# Nanobody variants against an acidic face of a DUF4219 protein

The site on this target, a DUF4219 domain-containing protein from flowering plants (Mesangiospermae), posed a problem of solvation. Its helices and loops were crowded with glutamate and aspartate, and any binder covering those carboxylates had to repay the cost of displacing their water.

Target sequence: MTSKASLNALAPSVFDGINYQVWDVCMEAYLDASDLWEVVSEEYEVPPLSNNPTMAQIKLHNEMRQRKSKAKASLFAVVSSTIFTRIITLKTANEIWNFLKKEYEGNE

Starting nanobody (VHH, 122 residues): QVQLVESGGALVQPGGSLRLSCAASGFTYRLRIMRWYRQAPGKEREWVAGIYRYKNAASYEDSVEGRFTISRDDARNTVYLQMNSLKPEDTAVYYCTKYKPSSPHAPGGDYWGQGTQVTVSS

Folding the sequences together gives this model.
């Protein structure tokens, strides 16, 4: 049995198109706590590696690529199946975030 | 109100160095992604360098990589651009920017400072 406190501390409830303002605030807080808000809120591009990268540069590049993928996956995990079908073709977490804001922000 | 103030631009000879500063005010949170752009007369603004919050990762336009270094000091809410081995082609007004998330009433985009003039000539 999952406690309400444990469920609320991990991620917001799945967004089904209702109460966008509440979901937006909770999701931003969750992404910020996970250090992913930078990836979602901005046009986040991972810089390409230079021709002769150091090992530290390669590691950082891979971490930044992983963060981009993780942000997108986090958004997929918190939307209903109906909304998922609307966003599945979007390329980045930032595009998904902006789409959800544009489509749902005024629906209260 | 958000404000960005660039400083440090000057006239220098080729091969010289300058350090630009971009002081931010009006924020209620830490700096996030910050970028430098430059604009030469009659040309469009071009991206020069960016710094991410994540581990202060930095990226550079090809023509400045190895010569320019972007950095930031979160305690002073300031971003720096160290420019070495300056060339006449680096002559431009330099701007710093802060990305702001988009909204339905304002397009997503950068906040811009007034700019600081860098002139590289003999």
């Amino acid at each position: 049995m999952t406690s309400k406190a444990s469920l609320n501390a991990l991620a917001p409830s799945v967004f089904d198109g209702i109460n966008y303002q509440v979901w937006d605030v909770c999701m931003e807080a969750y992404l910020d706590a996970s250090d992913l808000w930078e990836v979602v809120s901005e046009e986040y591009e991972v810089p390409p590696l230079s021709n002769n990268p150091t090992m530290a540069q390669i590691k950082l590049h891979n971490e930044m690529r992983q963060r981009k993928s993780k942000a997108k996956a986090s958004l997929f995990a918190v939307v209903s199946s109906t909304i998922f079908t609307r966003i599945i073709t979007l390329k980045t977490a930032n595009e998904i975030w902006n789409f959800l804001k544009k489509e749902y922000e005024g629906n209260e | 109100q958000v404000q960005l103030v660039e400083s440090g631009g000057a006239l220098v000879q080729p091969g010289g160095s300058l350090r630009l500063s971009c002081a931010a005010s009006g924020f209620t949170y830490r700096l996030r992604i910050m970028r430098w752009y430059r604009q030469a007369p009659g040309k469009e603004r071009e991206w020069v360098a960016g710094i991410y919050r994540y581990k202060n990762a930095a990226s550079y336009e090809d023509s400045v990589e190895g010569r320019f270094t972007i950095s930031r000091d979160d305690a002073r809410n300031t971003v720096y651009l160290q420019m070495n081995s300056l060339k006449p082609e680096d002559t431009a007004v330099y701007y710093c920017t802060k990305y702001k998330p988009s909204s339905p009433h304002a397009p997503g985009g950068d906040y811009w400072g007034q700019g600081t003039q860098v002139t590289v000539s003999s």

All structures and mutation effects were inferred from computational predictions, and none was measured. Numbering ran sequentially along each chain, with no antibody scheme. Each variant was made by mutating the incumbent, the best binder so far, and was compared with it.

## R35N and S103Y

The binder with R35N and S103Y was expected to bind less avidly than the starting design. CDR1 lost a positive charge and CDR3 gained an aromatic ring. Neither design could be placed reliably on the target, so contacts offered no explanation.

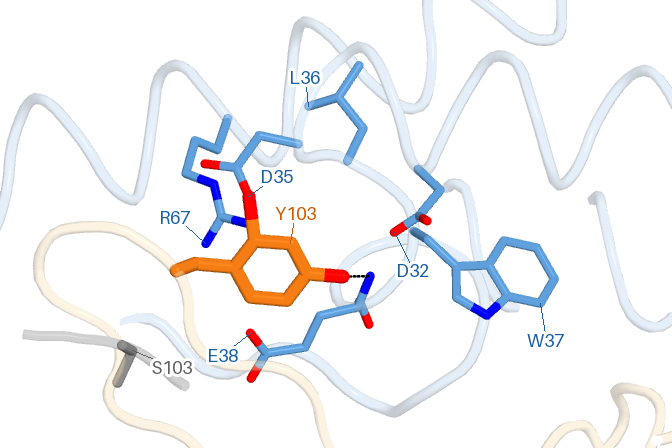
S103Y near target D32, D35, L36, W37, E38 and R67, with the old binder laid onto the new pose (old side chain gray, new orange, target residues blue). Dashes in these pictures mark polar contacts in a single prediction; only those that persist from model to model count as bonds in the text.

## D110R

The D110R variant was predicted to bind far more avidly than the starting design, and became the incumbent. The model now settled on a binding orientation, with R110 in CDR3 forming a salt bridge to target E43. Reversing the charge plausibly turned repulsion into attraction.

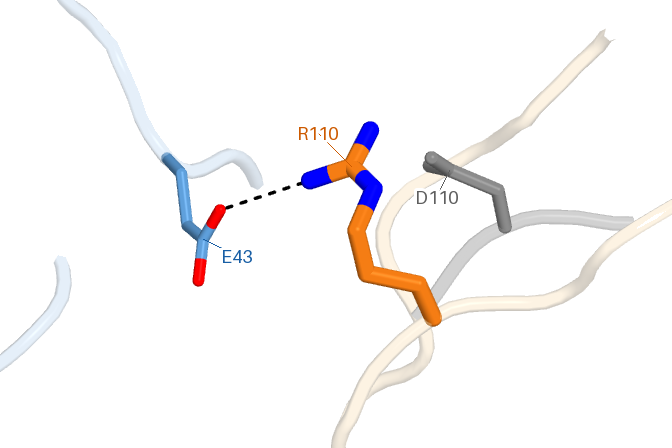
D110R with target E43.

## S102R

Variant S102R, predicted outcome: binder far looser than the incumbent. In CDR3, serine had only grazed target K101, and arginine only grazed target K102. Such faint contacts explained little, although a cation may have been unwelcome beside these lysines.

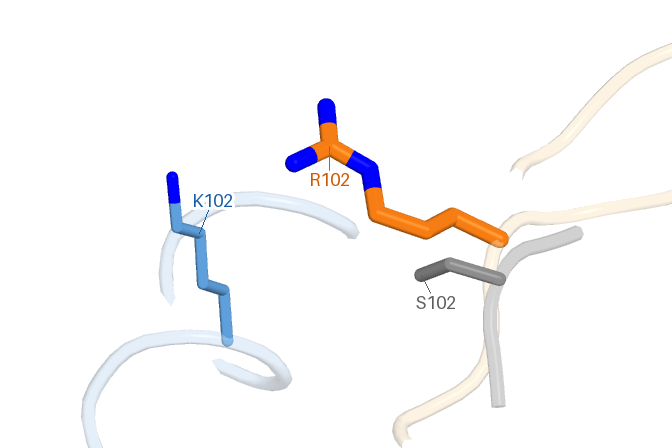
S102R with target K102.

## R53K and S102G

Together, R53K and S102G raised predicted affinity, and both were carried forward. Position 53 in CDR2 kept its backbone hydrogen bond to target E38, and position 102 still brushed target K101. Binder R32 lost its hydrogen bond to target S41 and salt bridge to E42, while binder Y52 stopped packing against target E45. The contacts did not explain the gain, and neither mutation could be credited alone.

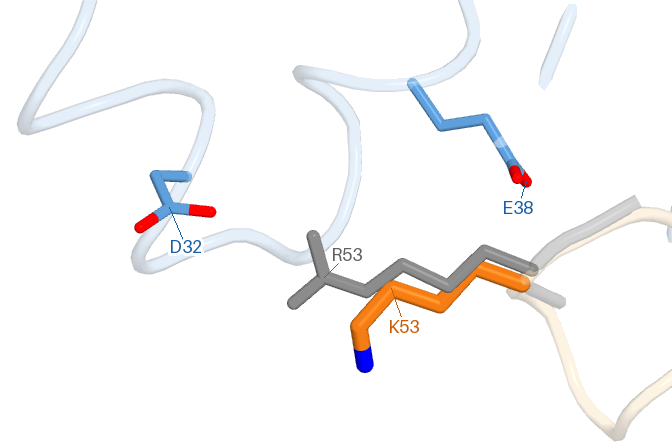
R53K with target D32 and E38.

## R35K and Y52K

With R35K and Y52K in place, modelled binding was far weaker than for the incumbent. Binder R35 had held target E43 by a salt bridge and a hydrogen bond to its backbone. Y52 in CDR2 had lain against target E38, Y44, P47 and M64 and hydrogen-bonded to the E45 backbone. The variant had no dependable placement. Lysine probably could not replace the branched guanidinium, the ring, or both.

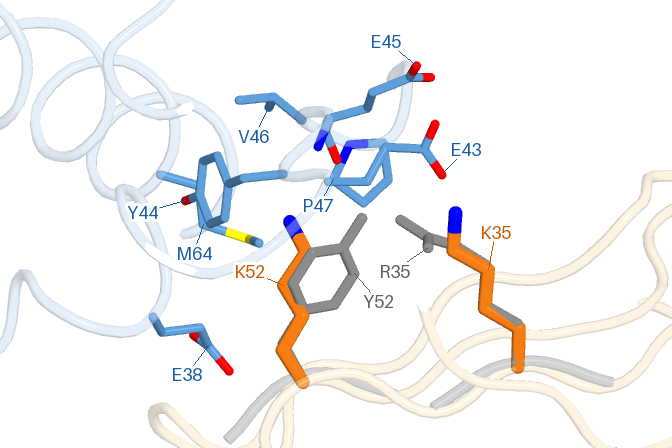
Y52K and R35K, with the variant laid onto the earlier design's pose, beside target E38, E43, Y44, E45, V46, P47 and M64.

## K55H

The binder with K55H was expected to bind far less avidly than the incumbent. K55 in CDR2 had formed a salt bridge with target E63, which histidine scarcely reached. Being shorter and mostly neutral, histidine was presumably a poor partner for the carboxylate.

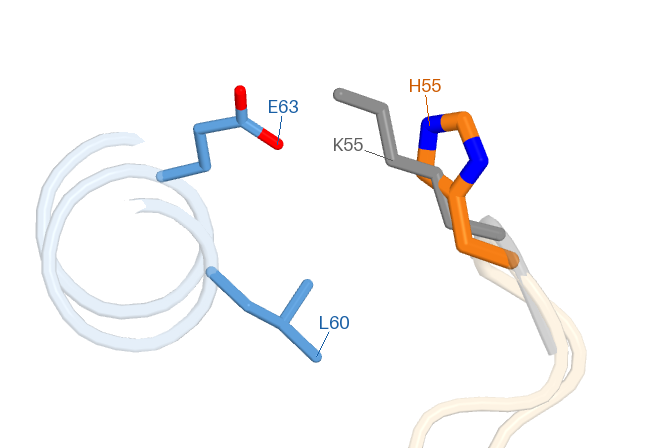
K55H with target L60 and E63.

## S59F

The S59F variant was predicted to bind more avidly than the incumbent, and replaced it. Serine in CDR2 had touched target P47, whereas phenylalanine spanned P47 and M64, probably burying more nonpolar surface. In the binder framework, W47 gained packing against target P47, and E65 gained hydrogen bonds to target S50 and Q57. Binder Y99 lost its packing against target S41.

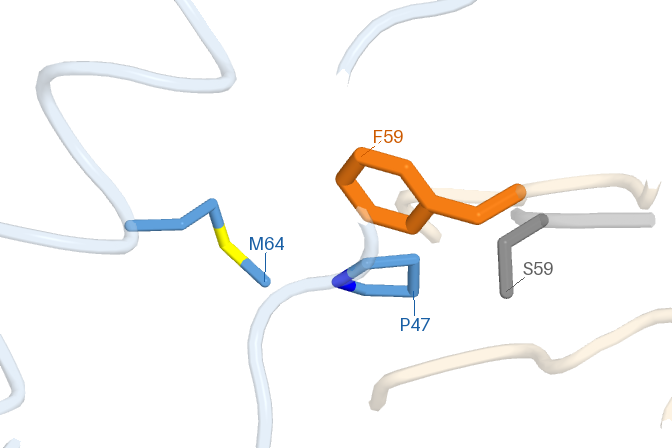
S59F with target P47 and M64.

## Y99H

Variant Y99H, computed outcome: binder far looser than the incumbent. Y99 in CDR3 had rested against target E42, E43 and N94 and hydrogen-bonded to N94 and N98. Histidine kept only the glutamate contacts, apparently lacking the reach of the phenol. Binder I33 also lost its backbone hydrogen bond to target E42.

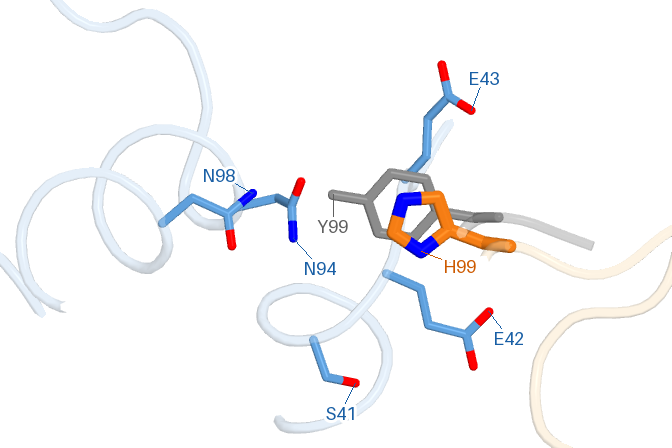
Y99H with target S41, E42, E43, N94 and N98.

## H105P

H105P left predicted affinity about unchanged and was not retained. In CDR3, proline preserved the contact with target E43 but gave up histidine's packing and hydrogen bond with N94. A new backbone hydrogen bond from binder S103 to target N98 may have compensated. Binder E65 lost its bonds to target S50 and Q57, suggesting that these were dispensable.

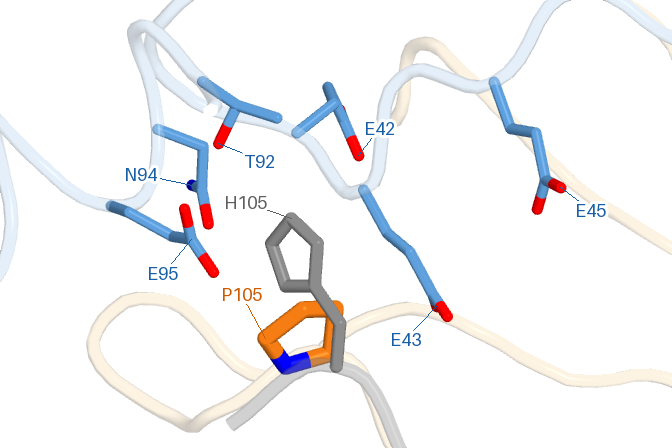
H105P with target E42, E43, E45, T92, N94 and E95.

## Y52F and R110K

With Y52F and R110K in place, computed binding was far weaker than for the incumbent. Phenylalanine preserved the ring packing but, lacking a hydroxyl, lost the hydrogen bond to the target E45 backbone. Binder K110 hardly met target E43, where arginine had made a salt bridge. Each seemingly conservative mutation thus removed a polar interaction, and their costs could not be separated.

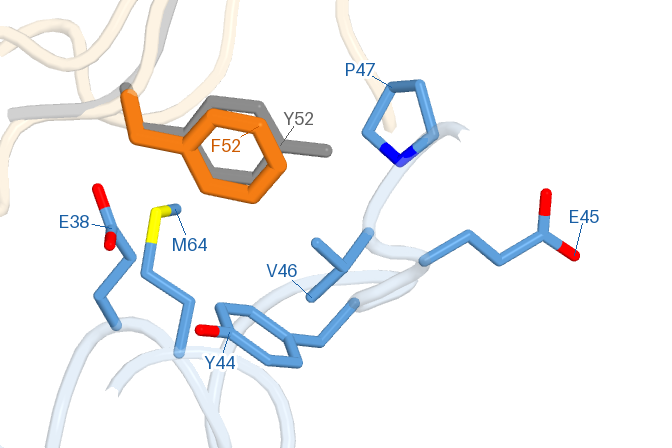
Y52F with target E38, Y44, E45, V46, P47 and M64.

## R32S

The binder with R32S was expected to bind far less avidly than the incumbent. R32 in CDR1 had lain along target E38 and E42, with a backbone hydrogen bond to E42. Serine hydrogen-bonded to E42 but lost the packing, suggesting that side-chain length mattered. Hydrogen bonds from binder R35 to target E43 and binder Y99 to target N94 also disappeared.

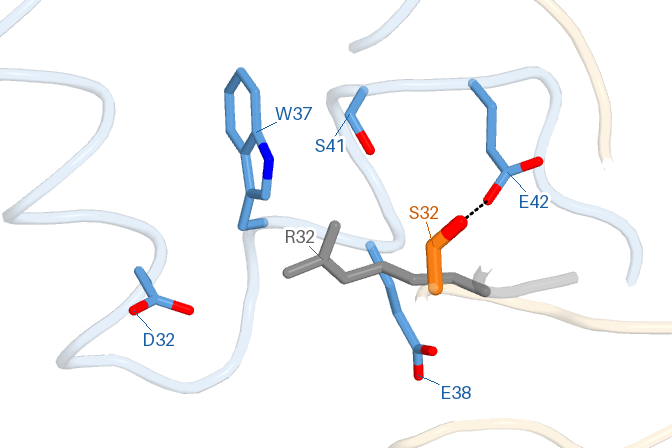
R32S with target D32, W37, E38, S41 and E42.

## K53N and G102K

The variant with K53N and G102K was predicted to bind far less avidly than the incumbent. Binder N53 kept the backbone hydrogen bond to target E38. Binder G102 had skimmed target N98, but lysine found no stable partner, and binder H105 came away from target E43 and N94. As with S102R, a long cation may have suited this loop position poorly, though K53N could have contributed.

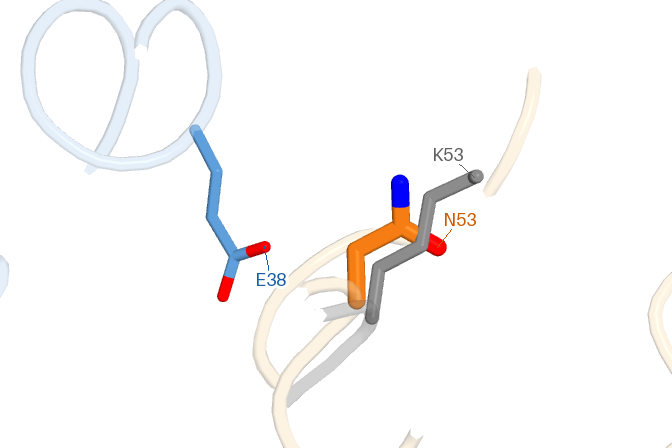
K53N with target E38.

## I33A

Variant I33A, predicted outcome: binder far looser than the incumbent. I33 in CDR1 had nestled against target E38, E42 and Y44, with a backbone hydrogen bond to E42. Alanine made only a backbone hydrogen bond to target E38, and binder R32 and R35 lost contacts too. The branched side chain probably both filled space and braced the loop.

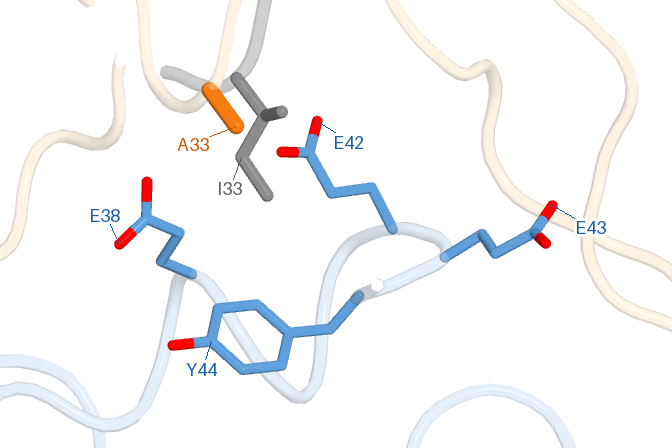
I33A with target E38, E42, E43 and Y44.

## Y52A

Y52A lowered predicted affinity relative to the incumbent. Tyrosine's packing against target E38, Y44 and M64 and its hydrogen bond to the E45 backbone shrank to a glancing contact with E38. Binder W47 and Y54 also lost packing against target P47 and M64, respectively, suggesting that the ring had supported its neighbours.

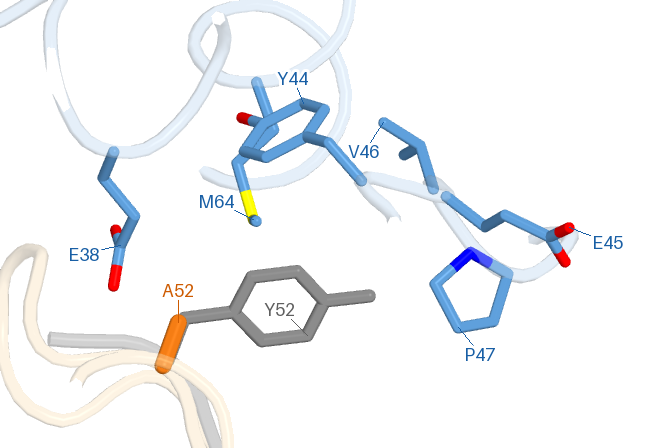
Y52A with target E38, Y44, E45, V46, P47 and M64.

## Y99S and G102S

With Y99S and G102S in place, modelled binding was far weaker than for the incumbent. Binder S99 hydrogen-bonded to target E42 and binder S102 to target N98, but the tyrosine's contacts vanished and the nanobody shifted. Given Y99H, losing the phenol seemed the likelier cause, although this pair did not isolate it.

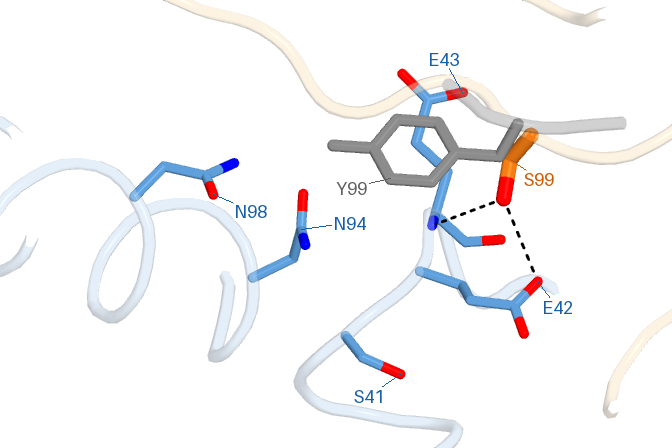
Y99S with target S41, E42, E43, N94 and N98.

## R32K

The binder with R32K was expected to bind about as avidly as the incumbent, which stayed. Lysine lacked arginine's backbone hydrogen bond but kept the packing against target E38 and E42, reached W37 and formed a salt bridge with E42. Either long cation appeared to serve here.

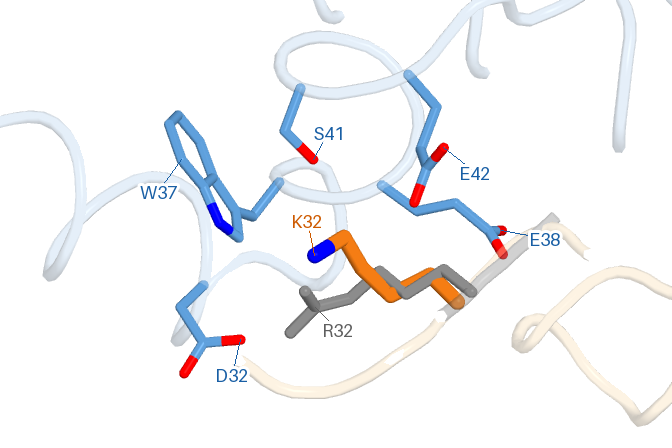
R32K with target D32, W37, E38, S41 and E42.

## R32H and K53R

The variant with R32H and K53R was predicted to bind less avidly than the incumbent. Histidine lay against target W37, E38 and E42 but made neither a hydrogen bond nor a salt bridge to E42. Binder R53 kept the backbone hydrogen bond to target E38. The cost could have come from losing charge at binder position 32, reverting position 53, or both.

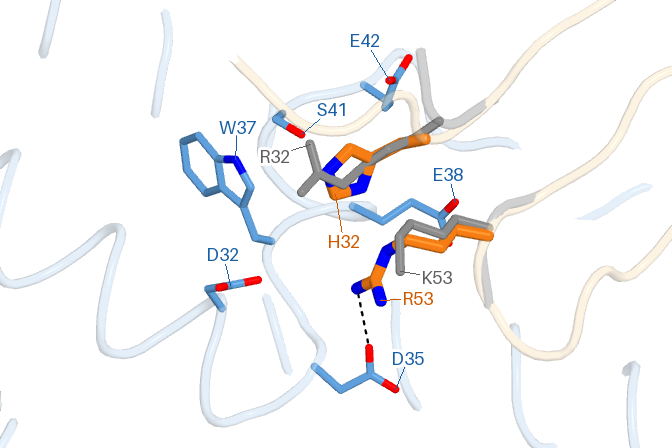
R32H and K53R with target D32, D35, W37, E38, S41 and E42.

## R32Q and Y52R

Variant R32Q with Y52R, modelled outcome: binder far looser than the incumbent. Binder R32 and Y52 had both contacted target E38, and without them the model found no reliable orientation. Glutamine removed a charge beside target E42, while arginine put one where a ring had met target Y44 and M64. Either could have been responsible.

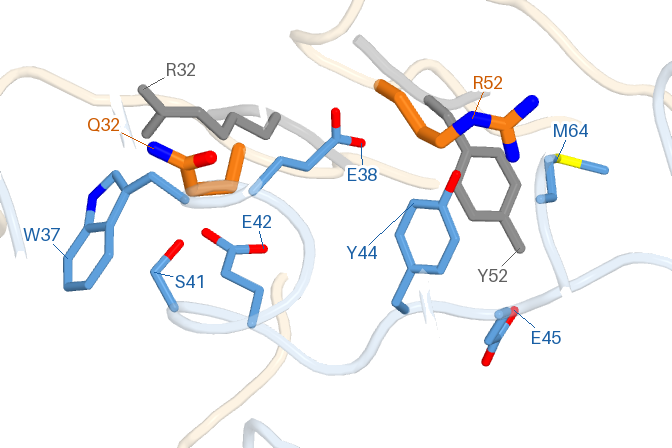
Y52R and R32Q with target W37, E38, S41, E42, Y44, E45 and M64.

## I33A and H105P

Together, I33A and H105P lowered predicted affinity far below the incumbent's. Binder A33 contacted target E38 but lost E42 and Y44, while binder P105 kept target E43 but lost N94. The single mutations pointed to I33A as the main cause.

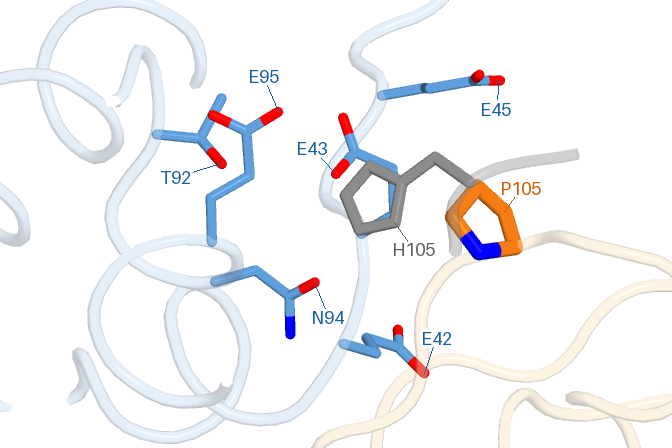
H105P with target E42, E43, E45, T92, N94 and E95.

## The final incumbent

The best design carried R53K, S59F, S102G and D110R. It had a confidently modelled interface and was predicted to bind far better than the start.

Final sequence: QVQLVESGGALVQPGGSLRLSCAASGFTYRLRIMRWYRQAPGKEREWVAGIYKYKNAAFYEDSVEGRFTISRDDARNTVYLQMNSLKPEDTAVYYCTKYKPGSPHAPGGRYWGQGTQVTVSS

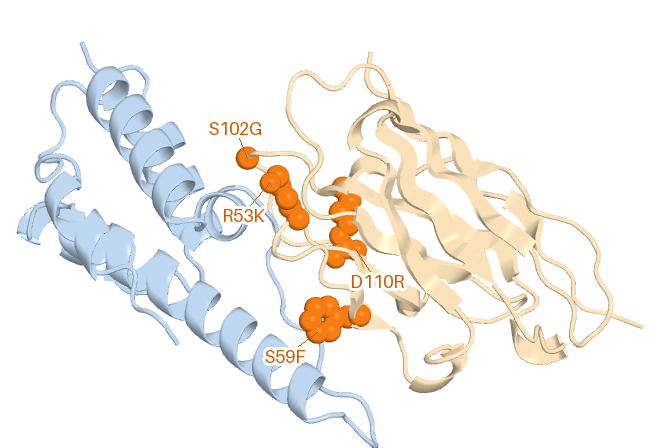
The whole final complex, with the target pale blue, the binder pale orange and side chains that differ from the start as orange spheres.

## What the predictions favored

The predictions favored binder cations placed against particular carboxylates: R110 at target E43, K55 at target E63, and arginine or lysine at position 32 along target E38 and E42. Binder K98 also paired with target E42 but was never varied, and binder R35, which hydrogen-bonded to the target E43 backbone, was never varied alone.

They also favored substantial packing groups on the binder: isoleucine at 33 against target Y44, phenylalanine at 59 over target P47 and M64, and tyrosines at 52 and 99, which combined ring packing with hydrogen bonds. Binder position 105 tolerated proline, and position 53 bonded through its backbone whichever side chain was tried.

Designs fared worse when binder positions 32, 33, 52 or 99 were trimmed, and whenever a long cation occupied 52 or 102. Even on this acidic face, the predictions favored positive charge mainly where it could reach an acidic partner.